# Nanobody design against an Arabis nemorensis Gnk2-homologous protein

Target, the Gnk2-homologous domain-containing protein from Arabis nemorensis: MIDYENTFSMQNPNNVSEDTKSFNKKAMDFLHKLVLKALIPDGIYVVDYAAGEERLGENKLYAMVQCAKITGKCKACLESAIKELSKCCGGKQGARVVLGISCNLRYELYPFLSK

Starting nanobody, numbered sequentially along the chain: EVQLQASGGGLVQAGGSLRLSCAASGSTSRYNVRAWYRQSPGKERELVAKSEGGLTAYADSVKGRFTISNDAAKNTVDLQMNSLKPEDTAVYYCNAQALIGPFGFGIGESVWGQGTQVTVSS

Folding the sequences together gives this model.
């Protein structure tokens, strides 16, 4: 079950300095890779989660995806979040897409995970 | 426990400005998303703005006029309201929300502050 009723997105108001088409493609490709990584069984049964970084020119893209396993359709949820990201937040230096308590994703051009 | 204290409401003429402030206290570390909502009489509560770090979202009706800002050091979230219209008259509520975390869940839990009245006269 996917919780679309509490869906929102947020964005960094600043645009990336590189070509937005190229940036968006690289970011979307990386997020799709993280979705696949998050679905690999790892013994953690409450959340599907992946995070990583990828160099984009002079900057690094830092990203995470996560989904409550109780959602039951985490690949579909995270793919929907990526689709919403392309509508709301293309070319921005950072964004968060939240689909209720089911799944969310975030990217930034700086490390934002405090661990 | 988490507590939110909203302040800064009042009466202002159309075209004027107000700044609302929301101070958070207690165990706030997993409440990463801060927001302002508003409610006019007879209407449902509606989102005005959300913030997480430097990420923001705004209702269409306030874009370009309102600015949400987050101060992690003071644990406050402010709403700068410019070019106010009578339609902005409402009780404004601040909100903090926990999200799913990388090592467990925030369960979508929300905390609400007490409202602060904003009245915009023509």
């Amino acid at each position: 079950m996917i919780d679309y009723e509490n869906t929102f997105s947020m964005q960094n108001p600043n645009n990336v300095s590189e070509d937005t088409k190229s940036f968006n493609k690289k970011a979307m490709d990386f997020l799709h890779k993280l979705v696949l990584k998050a679905l690999i069984p790892d013994g953690i049964y409450v959340v599907d989660y992946a995070a990583g970084e990828e160099r984009l020119g002079e900057n690094k893209l830092y990203a995470m995806v996560q989904c409550a396993k109780i959602t039951g359709k985490c690949k579909a949820c995270l793919e929907s979040a990526i689709k919403e990201l392309s509508k709301c937040c293309g070319g921005k230096q950072g964004a968060r897409v939240v689909l209720g308590i089911s799944c969310n994703l975030r990217y930034e051009l700086y490390p934002f995970l405090s661990k | 426990e988490v507590q939110l204290q909203a302040s800064g409401g009042g009466l202002v003429q159309a075209g004027g400005s107000l700044r609302l402030s929301c101070a958070a206290s207690g165990s706030t570390s997993r409440y990463n998303v801060r927001a302002w909502y508003r409610q006019s009489p007879g209407k449902e509560r509606e989102l005005v703005a959300k913030s997480e770090g430097g990420l923001t979202a705004y209702a269409d009706s306030v874009k370009g006029r309102f600015t949400i800002s987050n101060d992690a050091a003071k644990n406050t979230v402010d709403l700068q309201m410019n070019s106010l219209k009578p339609e902005d008259t409402a009780v404004y509520y601040c909100n903090a929300q926990a999200l799913i975390g990388p090592f467990g869940f925030g369960i979508g839990e929300s905390v609400w502050g007490q409202g602060t009245q904003v009245t915009v006269s023509s």

All structures and binding effects described here were computed, not measured.

## CDR3 and the target's strands

In round 1, the binder with Thr56Gly + Gln97Glu + Leu99Phe + Ile100Phe was predicted to bind far less avidly than the parent sequence, here the starting nanobody. In the parent, binder Leu99 rested on target Arg96 and Val98, Ile100 met target Gln66, and Thr56 shared a backbone hydrogen bond with target Gln11. The variant could not be placed reliably. Two aromatic rings may have crowded sites that suited aliphatic chains, though no single replacement could be blamed.

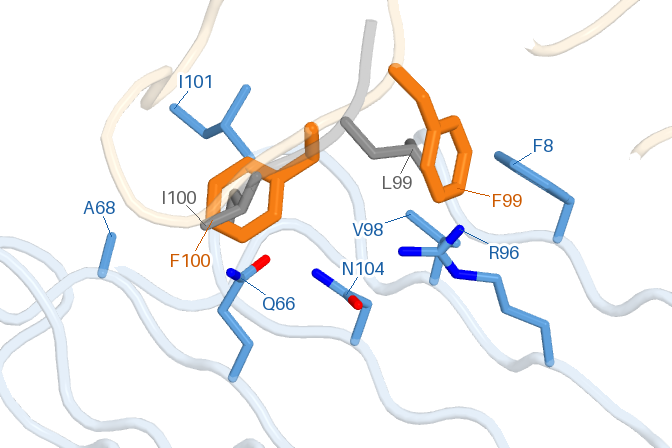
Ile100Phe and Leu99Phe near target Gln66, Arg96 and Val98, with old side chains gray, new ones orange and target residues blue. These views use one predicted model apiece and draw its polar contacts as dashes; only those that persist from model to model count as bonds in the text.

Round 2, Gln97Val + Ile100Glu + Phe105Leu + Ile107His: predicted binding deteriorated sharply versus the parent sequence. Of these binder residues, only Ile100 had made substantial contact, lying against target Gln66 and hydrogen bonding to it through the backbone. No dependable complex emerged. Burying a carboxylate costs hydration energy, so glutamate at position 100 was a plausible cause.

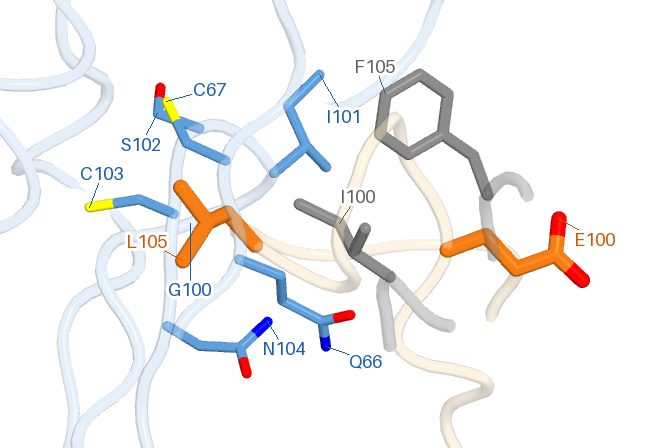
Phe105Leu and Ile100Glu, overlaid on the parent's pose, near target Gln66, Ile101 and Asn104.

Judged against the parent sequence, the round 3 variant, Val33Arg + Leu99Val + Phe105Tyr + Gly108Tyr, had a much looser predicted hold on the target. Binder Val33 had covered target Phe8 and Met10, a nonpolar patch ill suited to a long, charged arginine. Valine at 99 may also have fallen short of target Val98. Both explanations were inferences, as the variant's position was uncertain.

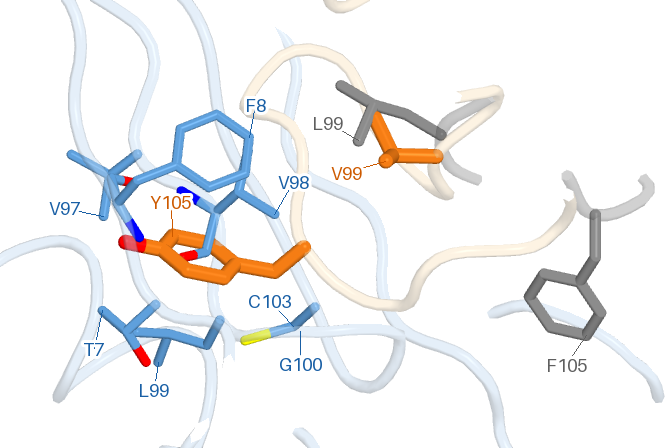
Leu99Val and Phe105Tyr, overlaid on the parent's pose, near target Phe8, Val98 and Gly100.

In round 4, the binder with Glu52Trp + Leu99Tyr + Pro102Ser + Phe103Trp was expected to bind much less avidly than the parent sequence. Binder Glu52 had formed salt bridges with target Arg96 and Arg106, which tryptophan could not supply, and Pro102 had leaned on target Tyr49. No convincing binding mode was found, and the starting nanobody remained the parent.

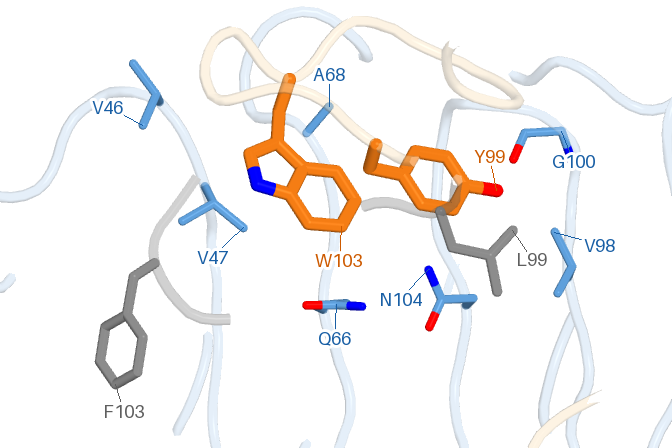
Phe103Trp and Leu99Tyr, overlaid on the parent's pose, near target Val46, Gln66 and Val98.

## CDR2 and the tip of CDR3

Round 5, Gly54Pro + Gly101Leu: predicted binding improved over the parent sequence. Both binder glycines had only grazed the target. Pro54 now lay against target Tyr110, and Leu101 against target Tyr49 and Gln66. The added nonpolar surface, perhaps helped by proline stiffening CDR2, apparently outweighed two losses: the backbone hydrogen bond from binder Ile100 to target Gln66, and the contact of binder Pro102 with target Tyr49. Both replacements were carried forward.

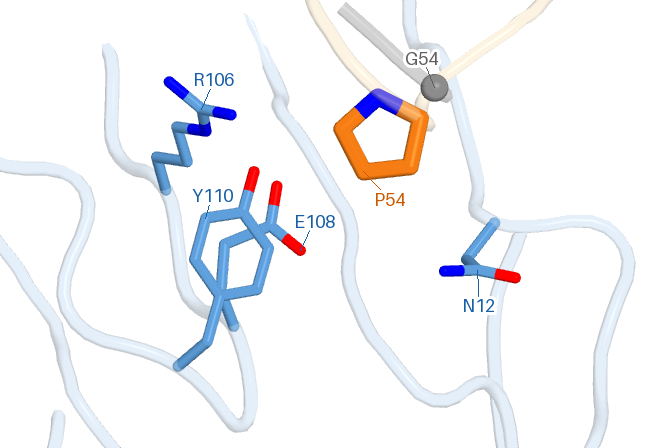
Gly54Pro beside target Asn12, Arg106, Glu108 and Tyr110.

Compared with this parent sequence, round 6's Asn32Gln + Glu52His + Phe103Tyr + Gly106Leu variant had a far looser modelled hold. Binder Glu52 had been the only closely engaged residue of the four. Histidine, mostly uncharged at neutral pH, was probably a poor partner for target Arg96 and Arg106, although there was no trustworthy structure to confirm this.

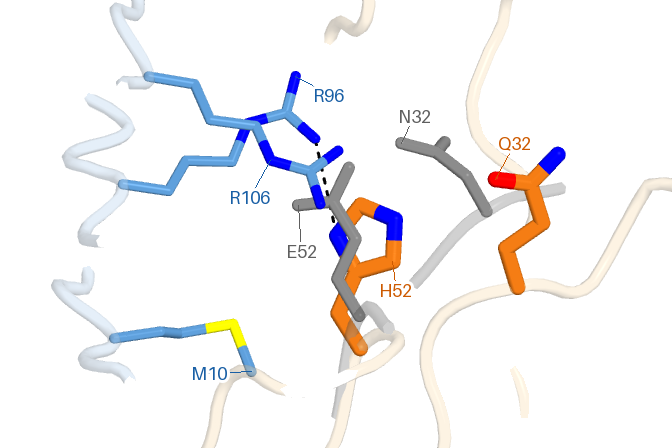
Glu52His and Asn32Gln near target Met10, Arg96 and Arg106.

In round 7, the binder with Ala57Met + Leu101Gly + Pro102Arg + Gly106Thr was predicted to bind more avidly than the parent sequence. Binder Ala57 had reached only target Met10, whereas the longer, flexible methionine also reached Tyr4, Phe8 and Ser9. Restoring binder Gly101 gave up the leucine's packing, but Arg102 settled against target Tyr45 and Tyr49, as arginine often does with aromatic rings. Thr106 made no consistent contact. Elsewhere, binder Val33 gained contact with target Phe8, and Ile100 with target Gln66 and Cys67. All four replacements were kept, their separate contributions unknown.

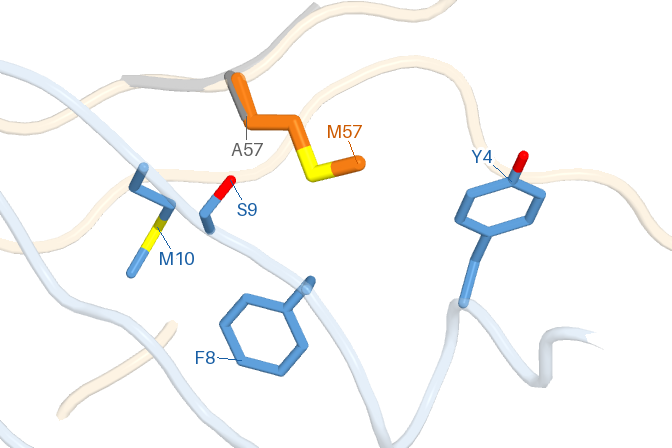
Ala57Met beside target Tyr4, Phe8, Ser9 and Met10.

## CDR2 around target Met10 and Gln11

Round 8, Leu55Val + Gln97Ile + Ile107Thr + Gly108Arg: computed binding deteriorated greatly versus the parent sequence. Binder Leu55 had nestled among target Met10 to Asn12, Gly94 to Arg96, Arg106 and Glu108, a site that the shorter valine may have underfilled. Isoleucine also could not reproduce the hydrogen bond from binder Gln97 to the backbone of target Glu5. The variant's placement was unresolved.

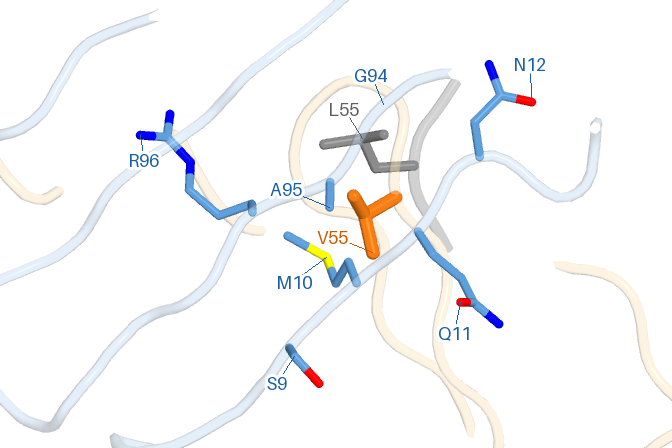
Leu55Val, overlaid on the parent's pose, near target Met10, Gln11 and Arg96.

Against the parent sequence, round 9's Glu52Asp + Thr56Tyr variant had a much looser predicted grip. Binder Asp52 kept both salt bridges, while Tyr56 kept the backbone bond to target Gln11 and added contact with target Pro13. However, binder Val33 lost its packing against target Met10, as did Ile100 against target Gln66 and Cys67. The shorter acid or the bulky ring may have shifted the whole nanobody, so preserving local contacts was not enough.

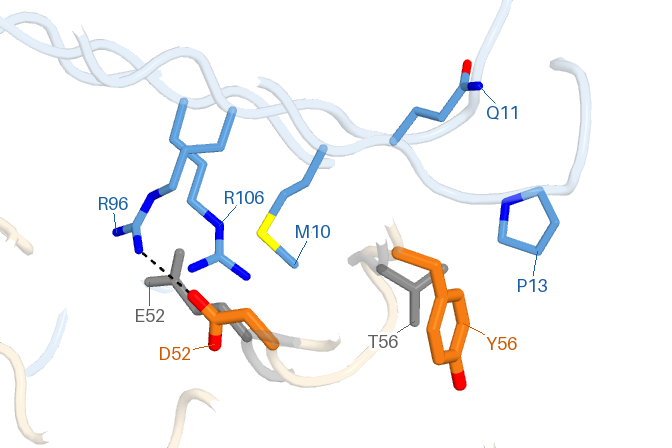
Glu52Asp and Thr56Tyr near target Gln11, Pro13, Arg96 and Arg106.

In round 10, the binder with Pro54Ile + Gly104Ala was expected to bind less avidly than the parent sequence. Ile54 retained contact with target Tyr110 and added Asn12 and Pro13, while binder position 104 still only brushed target Val46. These contacts did not explain the decline. Losing the backbone preferences of proline or glycine was one possibility.

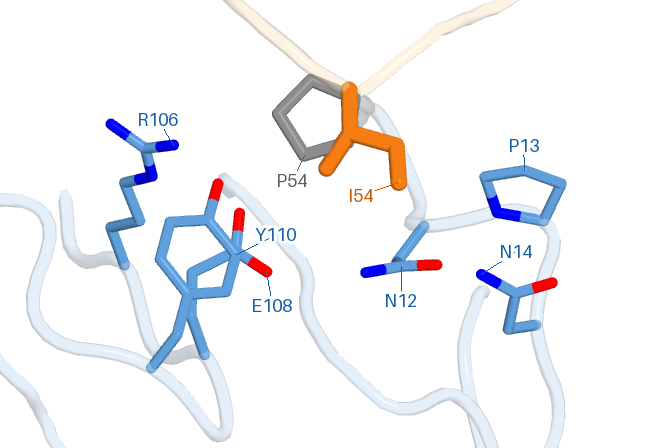
Pro54Ile beside target Asn12, Pro13 and Tyr110.

Round 11, Ser51Leu + Leu55Lys + Thr56Glu + Phe105Ile: predicted binding fell far below that of the parent sequence. Lysine brought a charge to the closely surrounded site of binder Leu55, near two target arginines, and isoleucine removed the binder ring that had rested on target Val46. With no reliable complex, charge repulsion remained only a likely contributor.

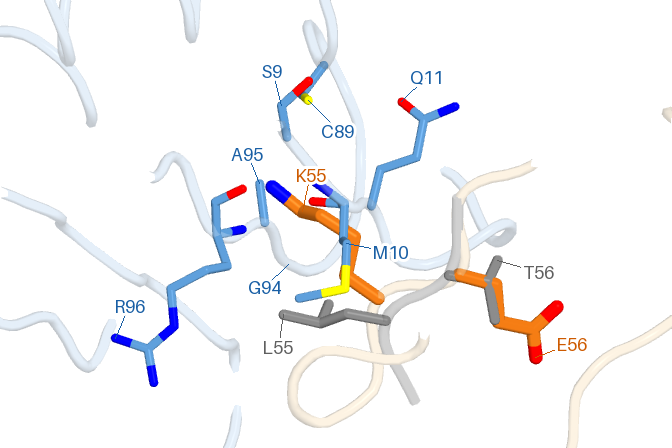
Leu55Lys and Thr56Glu, overlaid on the parent's pose, near target Met10, Gln11 and Arg96.

Judged against the parent sequence, round 12's Thr56Ile + Gln97Tyr + Ala98Gly + Ile107Arg variant had a firmer predicted hold. Ile56, beta-branched like threonine, preserved the backbone pairing with target Gln11. The other replacements offered little directly: Tyr97 lost the hydrogen bond to target Glu5, Gly98 made no lasting contact, and Arg107 merely skimmed target Ile101, where isoleucine had packed.

The gains lay elsewhere. Binder Ile100 formed a backbone hydrogen bond to target Asn104, and binder Arg102 a salt bridge with target Asp42, suggesting that CDR3 had settled differently. All four replacements were carried forward.

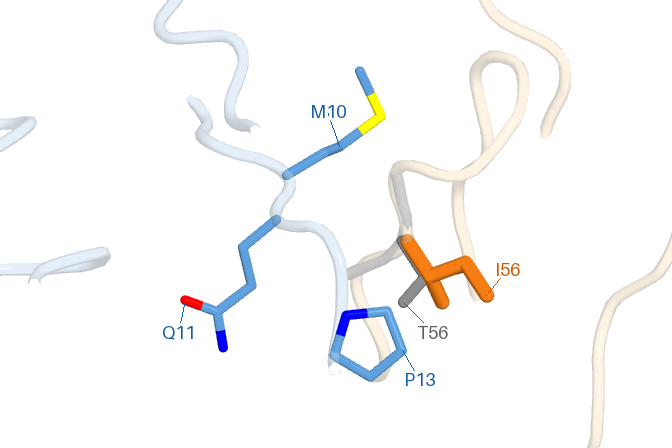
Thr56Ile beside target Met10, Gln11 and Pro13.

## The sites flanking target Arg96

In round 13, the binder with Leu55Trp + Leu99Tyr + Ile100Asn + Gly101Asn was predicted to bind far less avidly than the parent sequence. Both binder leucines had touched target Arg96, and large rings may not have fitted there. Asparagine also removed the nonpolar side chain that had lain against target Gln66, Cys67 and Ile101. Modelling settled on no clear arrangement.

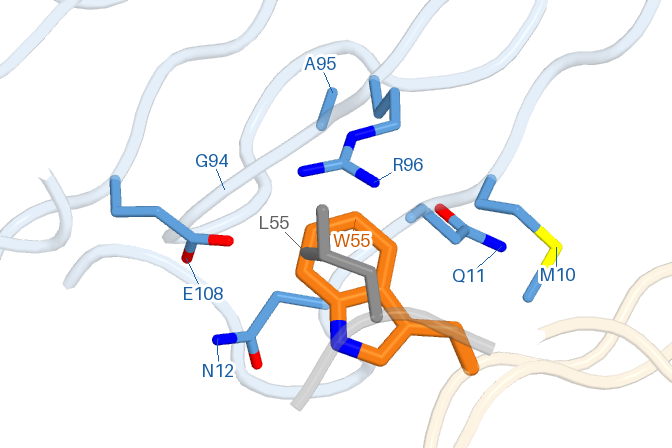
Leu55Trp near target Met10, Asn12, Arg96 and Glu108.

Round 14, Leu55Arg + Leu99Lys + Gly101Tyr + Gly108Asp: modelled binding deteriorated steeply versus the parent sequence. The binder glycines had made only glancing contact, but the leucines beside target Arg96 both became positively charged. Repulsion and lost nonpolar packing could explain why no credible complex formed.

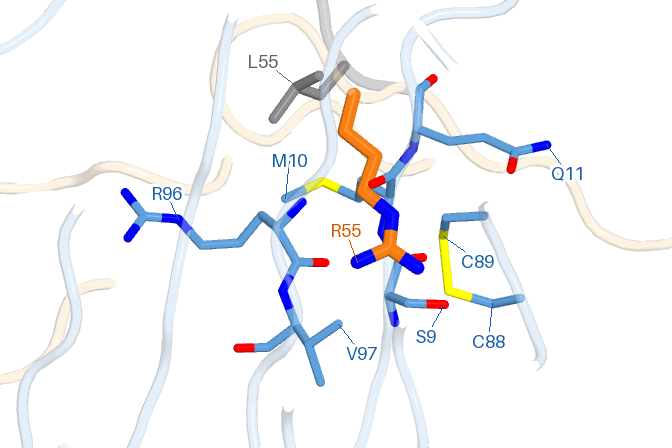
Leu55Arg, overlaid on the parent's pose, near target Met10, Gln11 and Arg96.

Relative to the parent sequence, round 15's Ser51Lys + Ile56Ser + Leu99Ile + Gly108Gln variant had a looser computed hold. Binder Ile99 kept the leucine's partners and added target Asn104, Ser56 kept the backbone pairing, and Lys51 and Gln108 hardly met the target. However, binder Ile100 lost its hydrogen bond to target Asn104 and its packing against target Ile101, and the salt bridge to target Asp42 disappeared. Altered branching at 99 may have displaced the neighbouring loop residues.

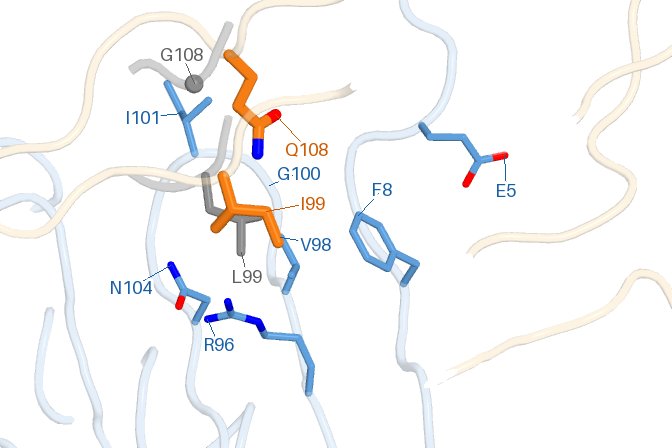
Leu99Ile and Gly108Gln near target Arg96, Val98, Ile101 and Asn104.

In round 16, the binder with Leu55Val + Leu99Phe + Gly101Phe + Gly108Pro was expected to bind much less avidly than the parent sequence. Valine again shortened the binder's most widely connected side chain, while phenylalanine added bulk where Leu99 had met target Arg96 and Val98. Replacing two glycines may also have restricted CDR3, but the bound geometry was too uncertain to tell.

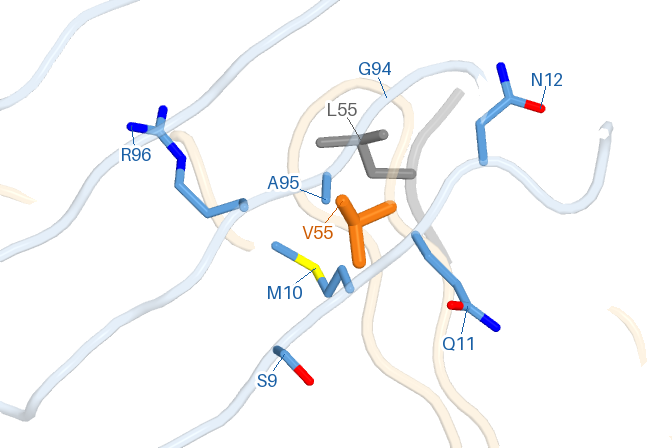
Leu55Val, overlaid on the parent's pose, near target Asn12, Gly94 and Ala95.

Round 17, Val33Phe + Leu55Glu + Met57Leu + Thr106Ile: predicted binding worsened greatly versus the parent sequence. Binder Val33, Leu55 and Met57 had all converged on target Met10, and Thr106 had come to rest on target Val46. The variant had no well-defined position. Despite the nearby target arginines, glutamate may have been costly to bury, and phenylalanine may have crowded target Phe8.

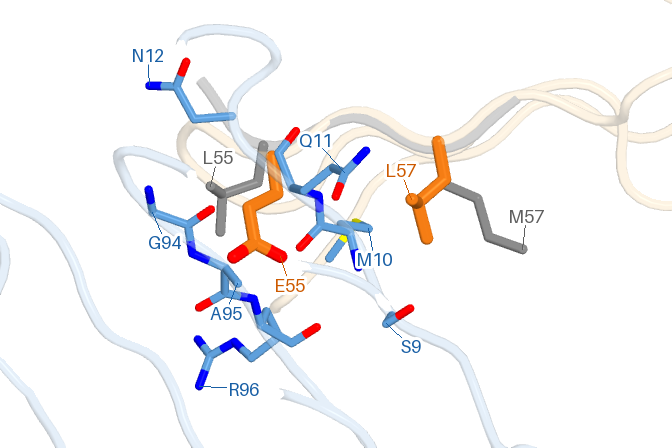
Leu55Glu and Met57Leu, overlaid on the parent's pose, near target Ser9, Met10 and Arg96.

## The whole interface

The best design came from round 12. It carried Gly54Pro + Thr56Ile + Ala57Met + Gln97Tyr + Ala98Gly + Pro102Arg + Gly106Thr + Ile107Arg, had a confidently modelled interface, and was predicted to bind far better than the starting nanobody.

Its sequence: EVQLQASGGGLVQAGGSLRLSCAASGSTSRYNVRAWYRQSPGKERELVAKSEGPLIMYADSVKGRFTISNDAAKNTVDLQMNSLKPEDTAVYYCNAYGLIGRFGFTRGESVWGQGTQVTVSS

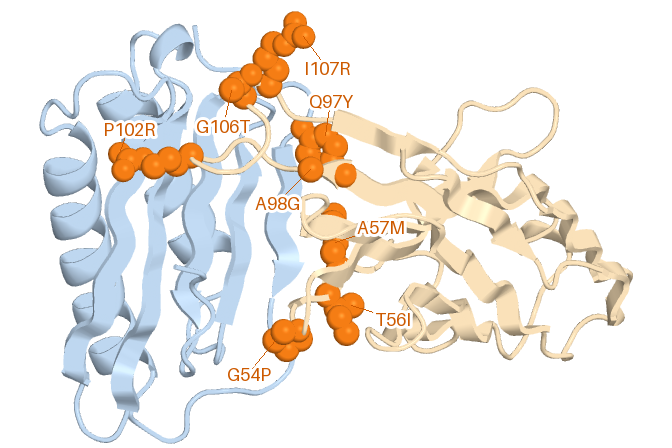
The final complex, with the target pale blue, the binder pale orange and side chains differing from the start as orange spheres.

In CDR2, the predictions favored leucine at 55 and glutamate at 52, facing target Arg96 and Arg106. Proline at 54 suited target Tyr110, while position 56 paired with target Gln11 through its backbone. Binder Val33 and Lys50 covered target Phe8 and Met10, with Met57 adding nonpolar contact to the latter. In CDR3, the predictions favored aliphatic Leu99 and Ile100 against the target's strands, and an arginine at 102 that reached target Asp42, Tyr45 and Tyr49.

They disfavored variants with charged, shorter or aromatic residues at binder positions 55 and 99, bulky residues at 33, polar or aromatic ones at 100, or any tested replacement of Glu52. Because replacements always came in groups, these preferences were inferred. Overall, the predictions favored keeping CDR2 and CDR3 seated together over adding contacts at any one position.